Designing a minibinder against GreA

A valine in a loop of the target meets side chain after side chain from the starting binder's first helix, which also runs past a hydrophobic patch to a cluster of acidic residues. The target is the transcription elongation factor GreA from Bacillota, and the binder is a helical protein of 90 residues. All structures and binding effects described here are computed predictions, and none has been measured.

Target sequence: MKEYFVTKEHLESMKERLEYLKVTGRTQAAEKIKAARELGDLSENAEYDAAKEEQGFIEQEIRELDEKILHAVIIEENATSDTVSIGSTVTVKFIDDGVEDDEEIEYSILGTTEADVLNNKISNESPLGKALIGKKVNDIIDVETPNGGKVQYKIVKIK

Starting binder: SRRRRRRRLNNMMVLLLAILVELQAFLERADRGDFAGINTEEEENFYNSVEDILDEEEKLNPELADLIKEVREALKKAREPLEAYEERNQ

This is the structural model for those sequences.
Amino acid sequence: MKEYFVTKEHLESMKERLEYLKVTGRTQAAEKIKAARELGDLSENAEYDAAKEEQGFIEQEIRELDEKILHAVIIEENATSDTVSIGSTVTVKFIDDGVEDDEEIEYSILGTTEADVLNNKISNESPLGKALIGKKVNDIIDVETPNGGKVQYKIVKIK
Amino acid sequence: SRRRRRRRLNNMMVLLLAILVELQAFLERADRGDFAGINTEEEENFYNSVEDILDEEEKLNPELADLIKEVREALKKAREPLEAYEERNQ
């Protein structure tokens, strides 16, 4: 069973959404279905079909939120540590032939189930994530690439 | 400049490797029947976004061809269990 690593704020948001869906969302969906039935022939009633589809999405989201909340593990902010860990946000600079590039790149390190690579939220099991875990500001890290190449970064900031 | 191009190439390579790891992790979970927390719409949007990135980079960077092929194959493999899961939960 996989754990879901989430921030405290995200967990509270999920709980609030779940409560809304259970208390308000279900009732509103049931009322829409009832109203659509009262309009006429159910076999040709687009409003009924749409209401049933909405009910299905609401119940699916409830199930998903229940699962995520049940298995949630709070990611503690790494503000009191000077090493990179799961939950850290790390700023790095590319190093090319020993020369630091001026551009900074910010990455958040998360567990694989919370990764969102296109938004620079990377798994601790990715090559970059593995290389960053346990490192400190000013450390230089190597990220292995295909064909045995390496890309170097310097850690500028951890928050 | 040549430095900016090398940086862009290296950053794309690192991005594609991270994508590959995420896809492989999903495939391992799917192989054991673990779909906890999967949102099929979000996964499809992610796959489509990656395909767009691969299409663009294939044109720009022939050096990445082998890695792009690996990511495309992983995407193709990932879509099958995702679609099956979606059908079971509709």
């Amino acid at each position: 069973m996989k754990e879901y690593f989430v921030t405290k704020e995200h967990l509270e948001s999920m709980k609030e959404r779940l409560e809304y869906l259970k208390v308000t969302g279900r009732t509103q969906a049931a009322e829409k279905i009832k109203a659509a039935r009262e309009l006429g022939d159910l076999s040709e009633n687009a409003e009924y079909d749409a209401a049933k589809e909405e009910q299905g999405f609401i119940e699916q989201e409830i199930r998903e939120l229940d699962e995520k909340i049940l298995h949630a593990v709070i990611i503690e902010e790494n503000a009191t540590s000077d090493t990179v860990s799961i939950g850290s946000t790390v700023t790095v600079k590319f190093i090319d032939d020993g020369v630091e590039d001026d551009e900074e790149i910010e990455y958040s390190i998360l567990g694989t189930t919370e990764a969102d690579v296109l938004n620079n939220k990377i798994s601790n099991e990715s090559p970059l994530g593995k290389a960053l875990i346990g490192k400190k500001v000013n450390d230089i890290i190597d990220v292995e690439t295909p064909n045995g190449g390496k890309v170097q970064y310097k850690i500028v900031k951890i928050k | 400049s040549r430095r900016r191009r090398r940086r862009r190439l290296n950053n794309m390579m690192v991005l594609l490797l991270a994508i590959l790891v995420e896809l492989q992790a999903f495939l391992e979970r799917a192989d054991r029947g673990d779909f906890a927390g999967i949102n099929t719409e979000e996964e499809e949007n992610f796959y489509n976004s990656v395909e767009d990135i691969l299409d663009e980079e294939e044109k720009l960077n022939p050096e990445l061809a082998d890695l792009i092929k690996e990511v495309r194959e992983a995407l193709k493999k990932a879509r099958e269990p995702l679609e099956a899961y979606e059908e079971r939960n509709q």

Candidate 1 makes the binder substitutions E22Q, N39S and F46L. Glu22 rests on that valine, target Val117, Phe46 lies against target Leu118, and Asn39 has no lasting contact. Predicted binding is about the same, so the starting design stays. Gln22 hydrogen-bonds to the backbone of target Ala115 and Val117, and Leu46 still meets Leu118. The smaller side chain at 46 might offset a gain at 22.

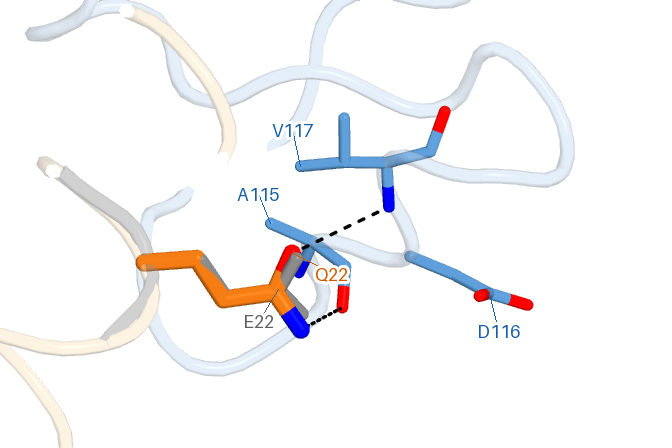
E22Q near target Ala115, Asp116 and Val117, with the old binder overlaid on the new pose, the old side chain gray, the new one orange and target residues blue. The close-ups each come from a single predicted structure, whose polar contacts are dashed; the discussion ignores those that don't recur across predictions.

Candidate 2 carries N11L alone, replacing an asparagine that hydrogen-bonds to target Tyr153. It scores level with the starting design and is set aside. Leu11 packs against target Ile105 and Tyr153, apparently an even trade of a hydrogen bond for hydrophobic contact.

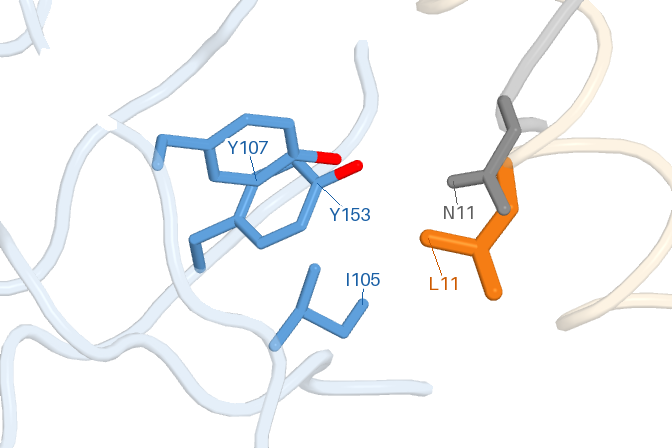
N11L with target Ile105, Tyr107 and Tyr153.

Candidate 3 combines R6I, N10D and A36Q. Binder Arg6 forms salt bridges with target Asp96 and Asp97, Asn10 touches target Phe94 and Val151, and Ala36 is free. Predicted binding is far weaker, and the candidate is dropped. No reliable pose emerges, but removing a positive charge and adding a negative one near an acidic loop is a plausible cause.

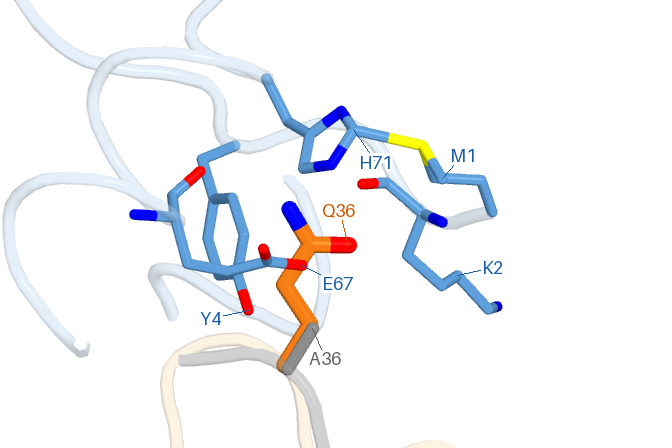
A36Q, overlaid on the earlier pose, near target Lys2, Tyr4, Glu67 and His71.

Candidate 4 brings R6L, L17Y and V21A. Besides Arg6, this alters binder Leu17, which lies on target Pro127, Thr145 and Pro146, and Val21, which touches target Ser126. It scores far below the starting design, again without a trustworthy pose. The lost charge at 6 is a shared suspect, though a bulky tyrosine or a small alanine could also spoil the fit.

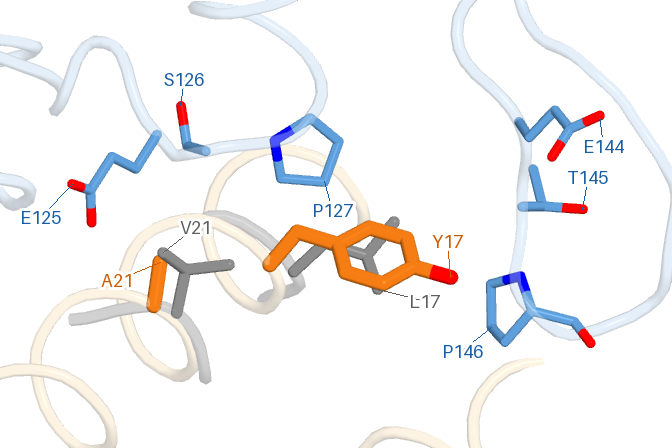
L17Y and V21A with target Ser126, Pro127, Thr145 and Pro146.

Candidate 5 has M13Q, A36I and G37E. Binder Met13 covers target Thr145 and Pro146, while Ala36 and Gly37 sit in a loop without steady contacts. Predicted binding hardly moves, and nothing is kept. Gln13 retains only Thr145, Ile36 reaches target Glu64, Leu65 and Lys68, and Glu37 meets target His10. These peripheral gains may be worth little, or may balance the loss at 13.

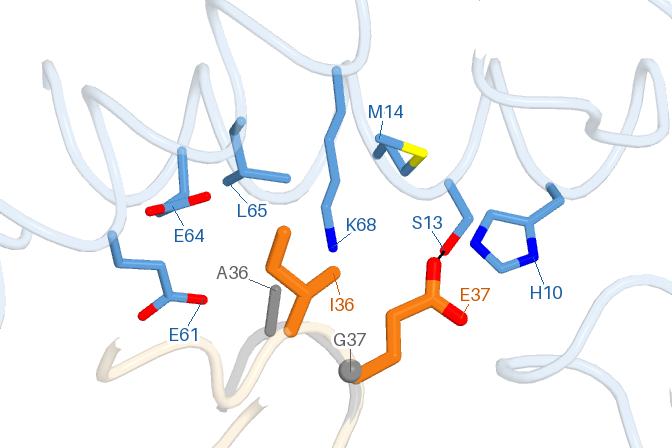
A36I and G37E near target His10, Glu64, Leu65 and Lys68, with the old binder overlaid on the new pose.

Candidate 6 is E22N alone, changing the glutamate on target Val117. It is predicted to bind better and becomes the best design so far. Asn22 still touches Val117, while binder Ala18 loses that contact, so packing does not explain the gain. Shedding a negative charge near target Asp116 may help, although candidate 1 did so, amid other changes, without benefit.

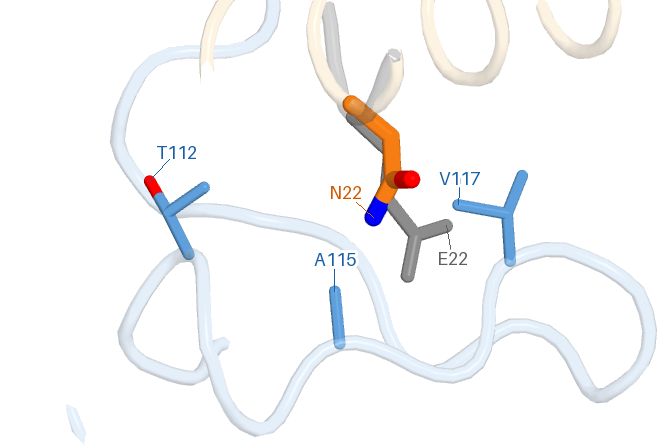
E22N near target Thr112, Ala115 and Val117, with the old binder overlaid on the new pose.

Candidate 7 introduces L15Q, I19V and R29A. Binder Leu15 grazes target Val117 and Leu118, Ile19 rests on Val117, and Arg29 meets target Thr113. Predicted binding is weaker than for the best design so far, which stands. Gln15 touches Leu118, Val19 stays on Val117, and Ala29 loses contact. Polar or smaller side chains probably cover this hydrophobic loop less well.

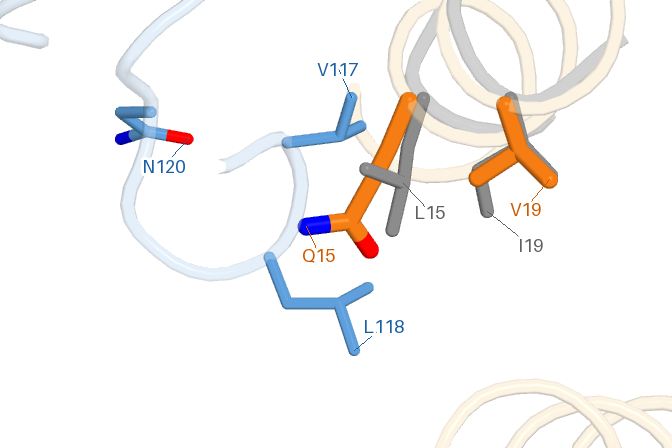
L15Q and I19V with target Val117, Leu118 and Asn120.

Candidate 8 makes R7K, N22Q and L23I. Binder Arg7 lies on target Phe94 and pairs with Asp101 and Glu103, Asn22 touches target Val117, and Leu23 has no partner. It scores above the best design so far, and all three substitutions carry forward. Lys7 preserves the salt bridges, Ile23 stays free, and binder Ala18 returns to Val117. Gln22 reaches target Ala115 and hydrogen-bonds to the Val117 backbone, a possible benefit, though the same bond brought no net gain in candidate 1.

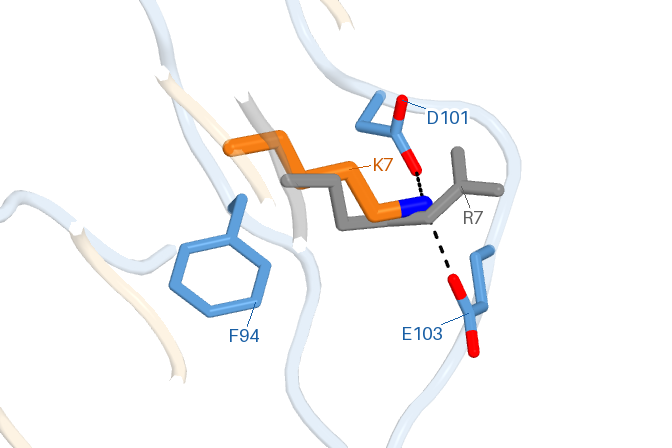
R7K with target Phe94, Asp101 and Glu103.

Candidate 9 combines R6K, N10Q and R29L. Binder Arg6 pairs with target Asp96, Asn10 meets target Phe94 and Val151, and Arg29 now sits near the like-charged target Lys68. Predicted binding is essentially unchanged, so these are not adopted. Lys6 keeps the salt bridge, Gln10 keeps its neighbors, and Leu29 makes no steady contact. Either basic residue seems to serve at 6.

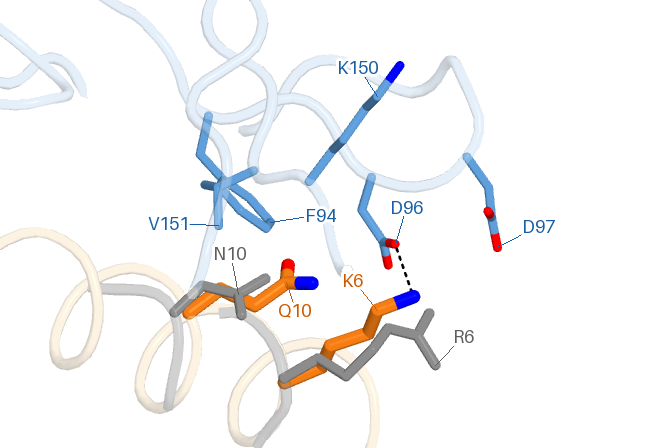
R6K and N10Q with target Phe94, Asp96, Asp97 and Val151.

Candidate 10 pairs N10Q with L15I and N89I. Binder Asn10 lies on target Phe94 and Val151, Leu15 only brushes target Val117, and Asn89 skims target Arg17. Predicted binding is stronger, making this the best design so far. Gln10 and Ile89 have the same partners as before, whereas Ile15 finds target Tyr107. That hydrophobic contact is a likely contributor, though it is not tested alone.

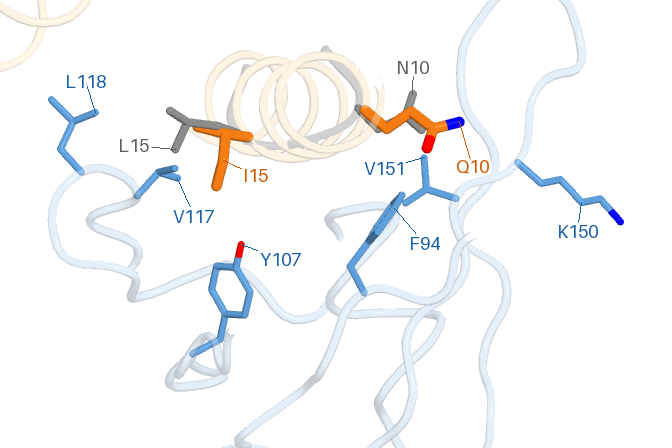
N10Q and L15I with target Phe94, Tyr107, Val117 and Val151.

Candidate 11 carries M13Y, G33S and D34L. Binder Met13 touches target Thr145, Gly33 lies loosely by target Gln60 and Glu64, and Asp34, also near Glu64, forms a salt bridge with target Lys68. It is predicted to bind worse and is discarded. Tyr13 covers Thr145 and Pro146, but binder Leu17 loses Thr145, and Leu34 meets Glu64 without the salt bridge. Crowding by the ring or the lost charge pair could be responsible.

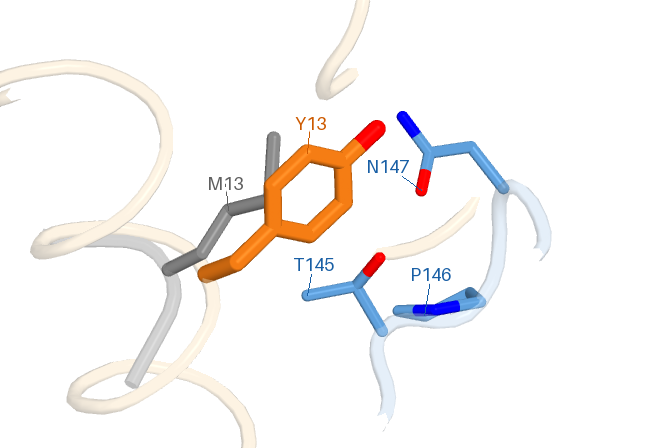
M13Y with target Thr145, Pro146 and Asn147.

Candidate 12 makes R6M, V21Y and V50I. Binder Arg6 pairs with target Asp96, Val21 rests on target Glu125 and Ser126, and Val50 grazes target Leu118. It scores far below the best design so far. Tyr21 adds target Ser123 and a hydrogen bond to Glu125, but Met6 holds nothing. Binder Lys7 also loses target Glu103, Ile15 loses Tyr107, and Leu17 loses Pro127. The missing charge fits the earlier pattern, though the tyrosine may also displace the helix.

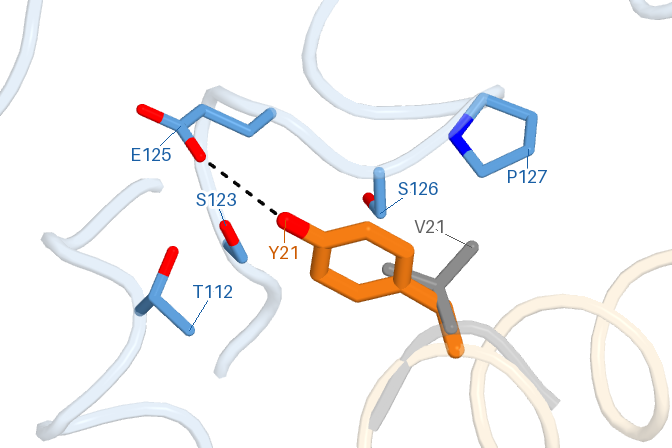
V21Y with target Ser123, Glu125, Ser126 and Pro127.

Candidate 13 has I15F, S49G and N61S. Binder Ile15 touches target Tyr107, Ser49 is just within reach of target Leu118, and Asn61 is free. Stronger predicted binding makes it the best design so far. Phe15 lies across target Val117 and Leu118, binder Val50 closes on Leu118, and binder Val14 gains target Val143. The ring probably covers the loop more fully, perhaps with Gly49 making room.

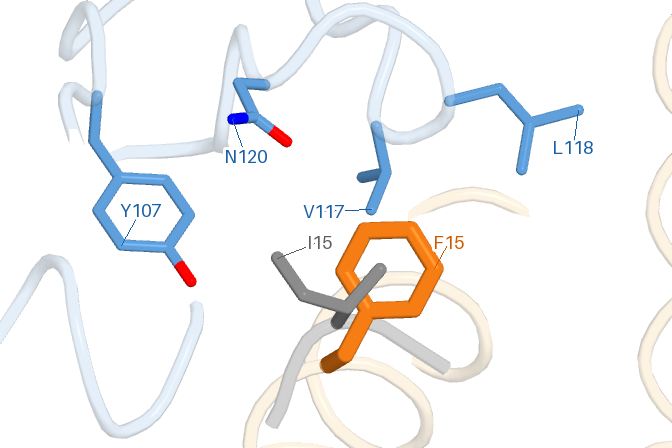
I15F with target Tyr107, Val117, Leu118 and Asn120.

Candidate 14 brings I19L, G37I and Q90M. Binder Ile19 rests on target Val117, while Gly37 and Gln90 have no steady partners. Predicted binding is weaker, so candidate 13 stands. Leu19 still meets Val117, Ile37 brushes target Glu61 and Lys68, and binder Arg29 leaves target Thr113. The contacts offer no clear explanation.

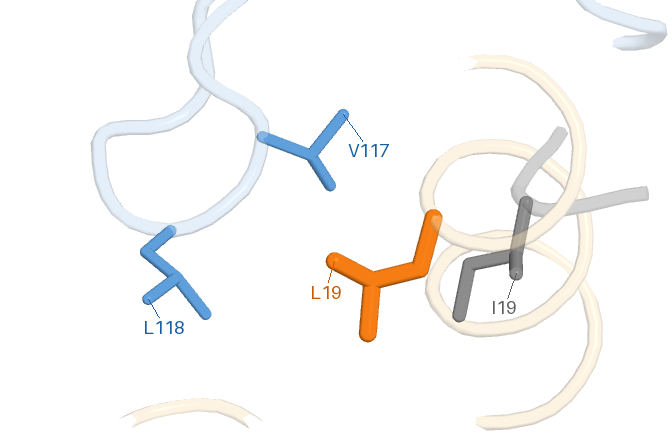
I19L with target Val117 and Leu118.

Candidate 15 is A36N alone, replacing an alanine that touches target Lys68. It scores about even with the best design so far and is not kept. Asn36 only grazes target Tyr4, suggesting that this loop position contributes little.

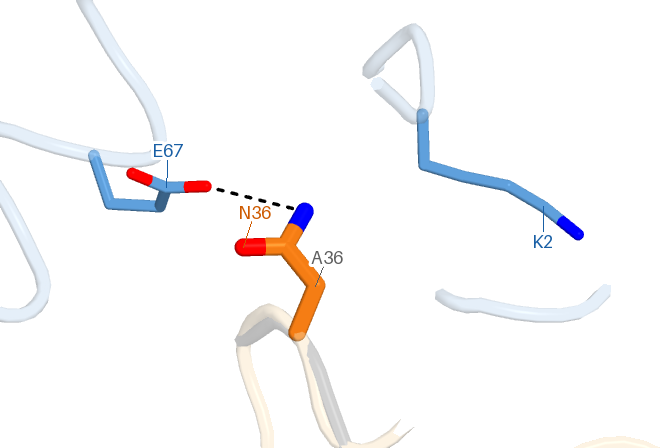
A36N near target Lys2 and Glu67, with the old binder overlaid on the new pose.

The overall best is candidate 13, predicted to bind far better than the starting design, with a confidently modelled interface. Relative to the start it carries R7K, N10Q, L15F, E22Q, L23I, S49G, N61S and N89I.

Final binder: SRRRRRKRLQNMMVFLLAILVQIQAFLERADRGDFAGINTEEEENFYNGVEDILDEEEKLSPELADLIKEVREALKKAREPLEAYEERIQ

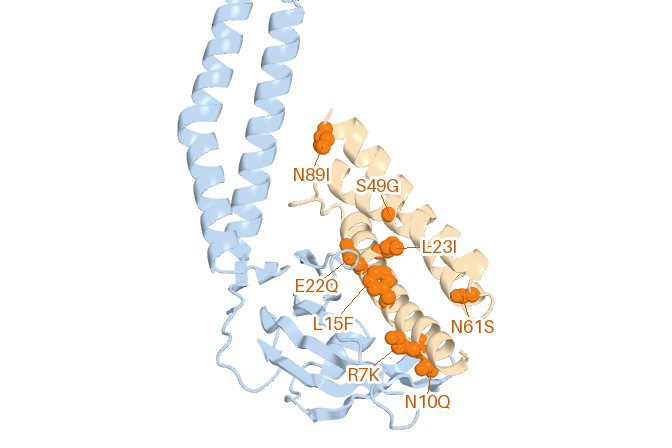
The final complex, with the target pale blue, the binder pale orange and side chains that differ from the start as orange spheres.

The predictions favor a binder whose first helix carries most of the interface. Binder positions 6 and 7 suit basic side chains facing target Asp96, Asp101 and Glu103. In the middle, binder Gln10 meets target Phe94 and Val151, while Met13, Val14, Leu17 and Val21 cover the surface around target Pro127, Leu128 and Pro146. Position 11 accepts asparagine or leucine against target Tyr153. The target's Val117 and Leu118 favor hydrophobic cover from binder Phe15, Ala18, Ile19, Phe46 and Val50, with a neutral amide at 22.

The clearest thing to avoid is an uncharged residue at 6, present in every large predicted loss. Aspartate at 10, glutamine at 15, tyrosine at 13, 17 or 21, and replacements for Ile19 also appear only in poorer candidates, although always alongside other substitutions.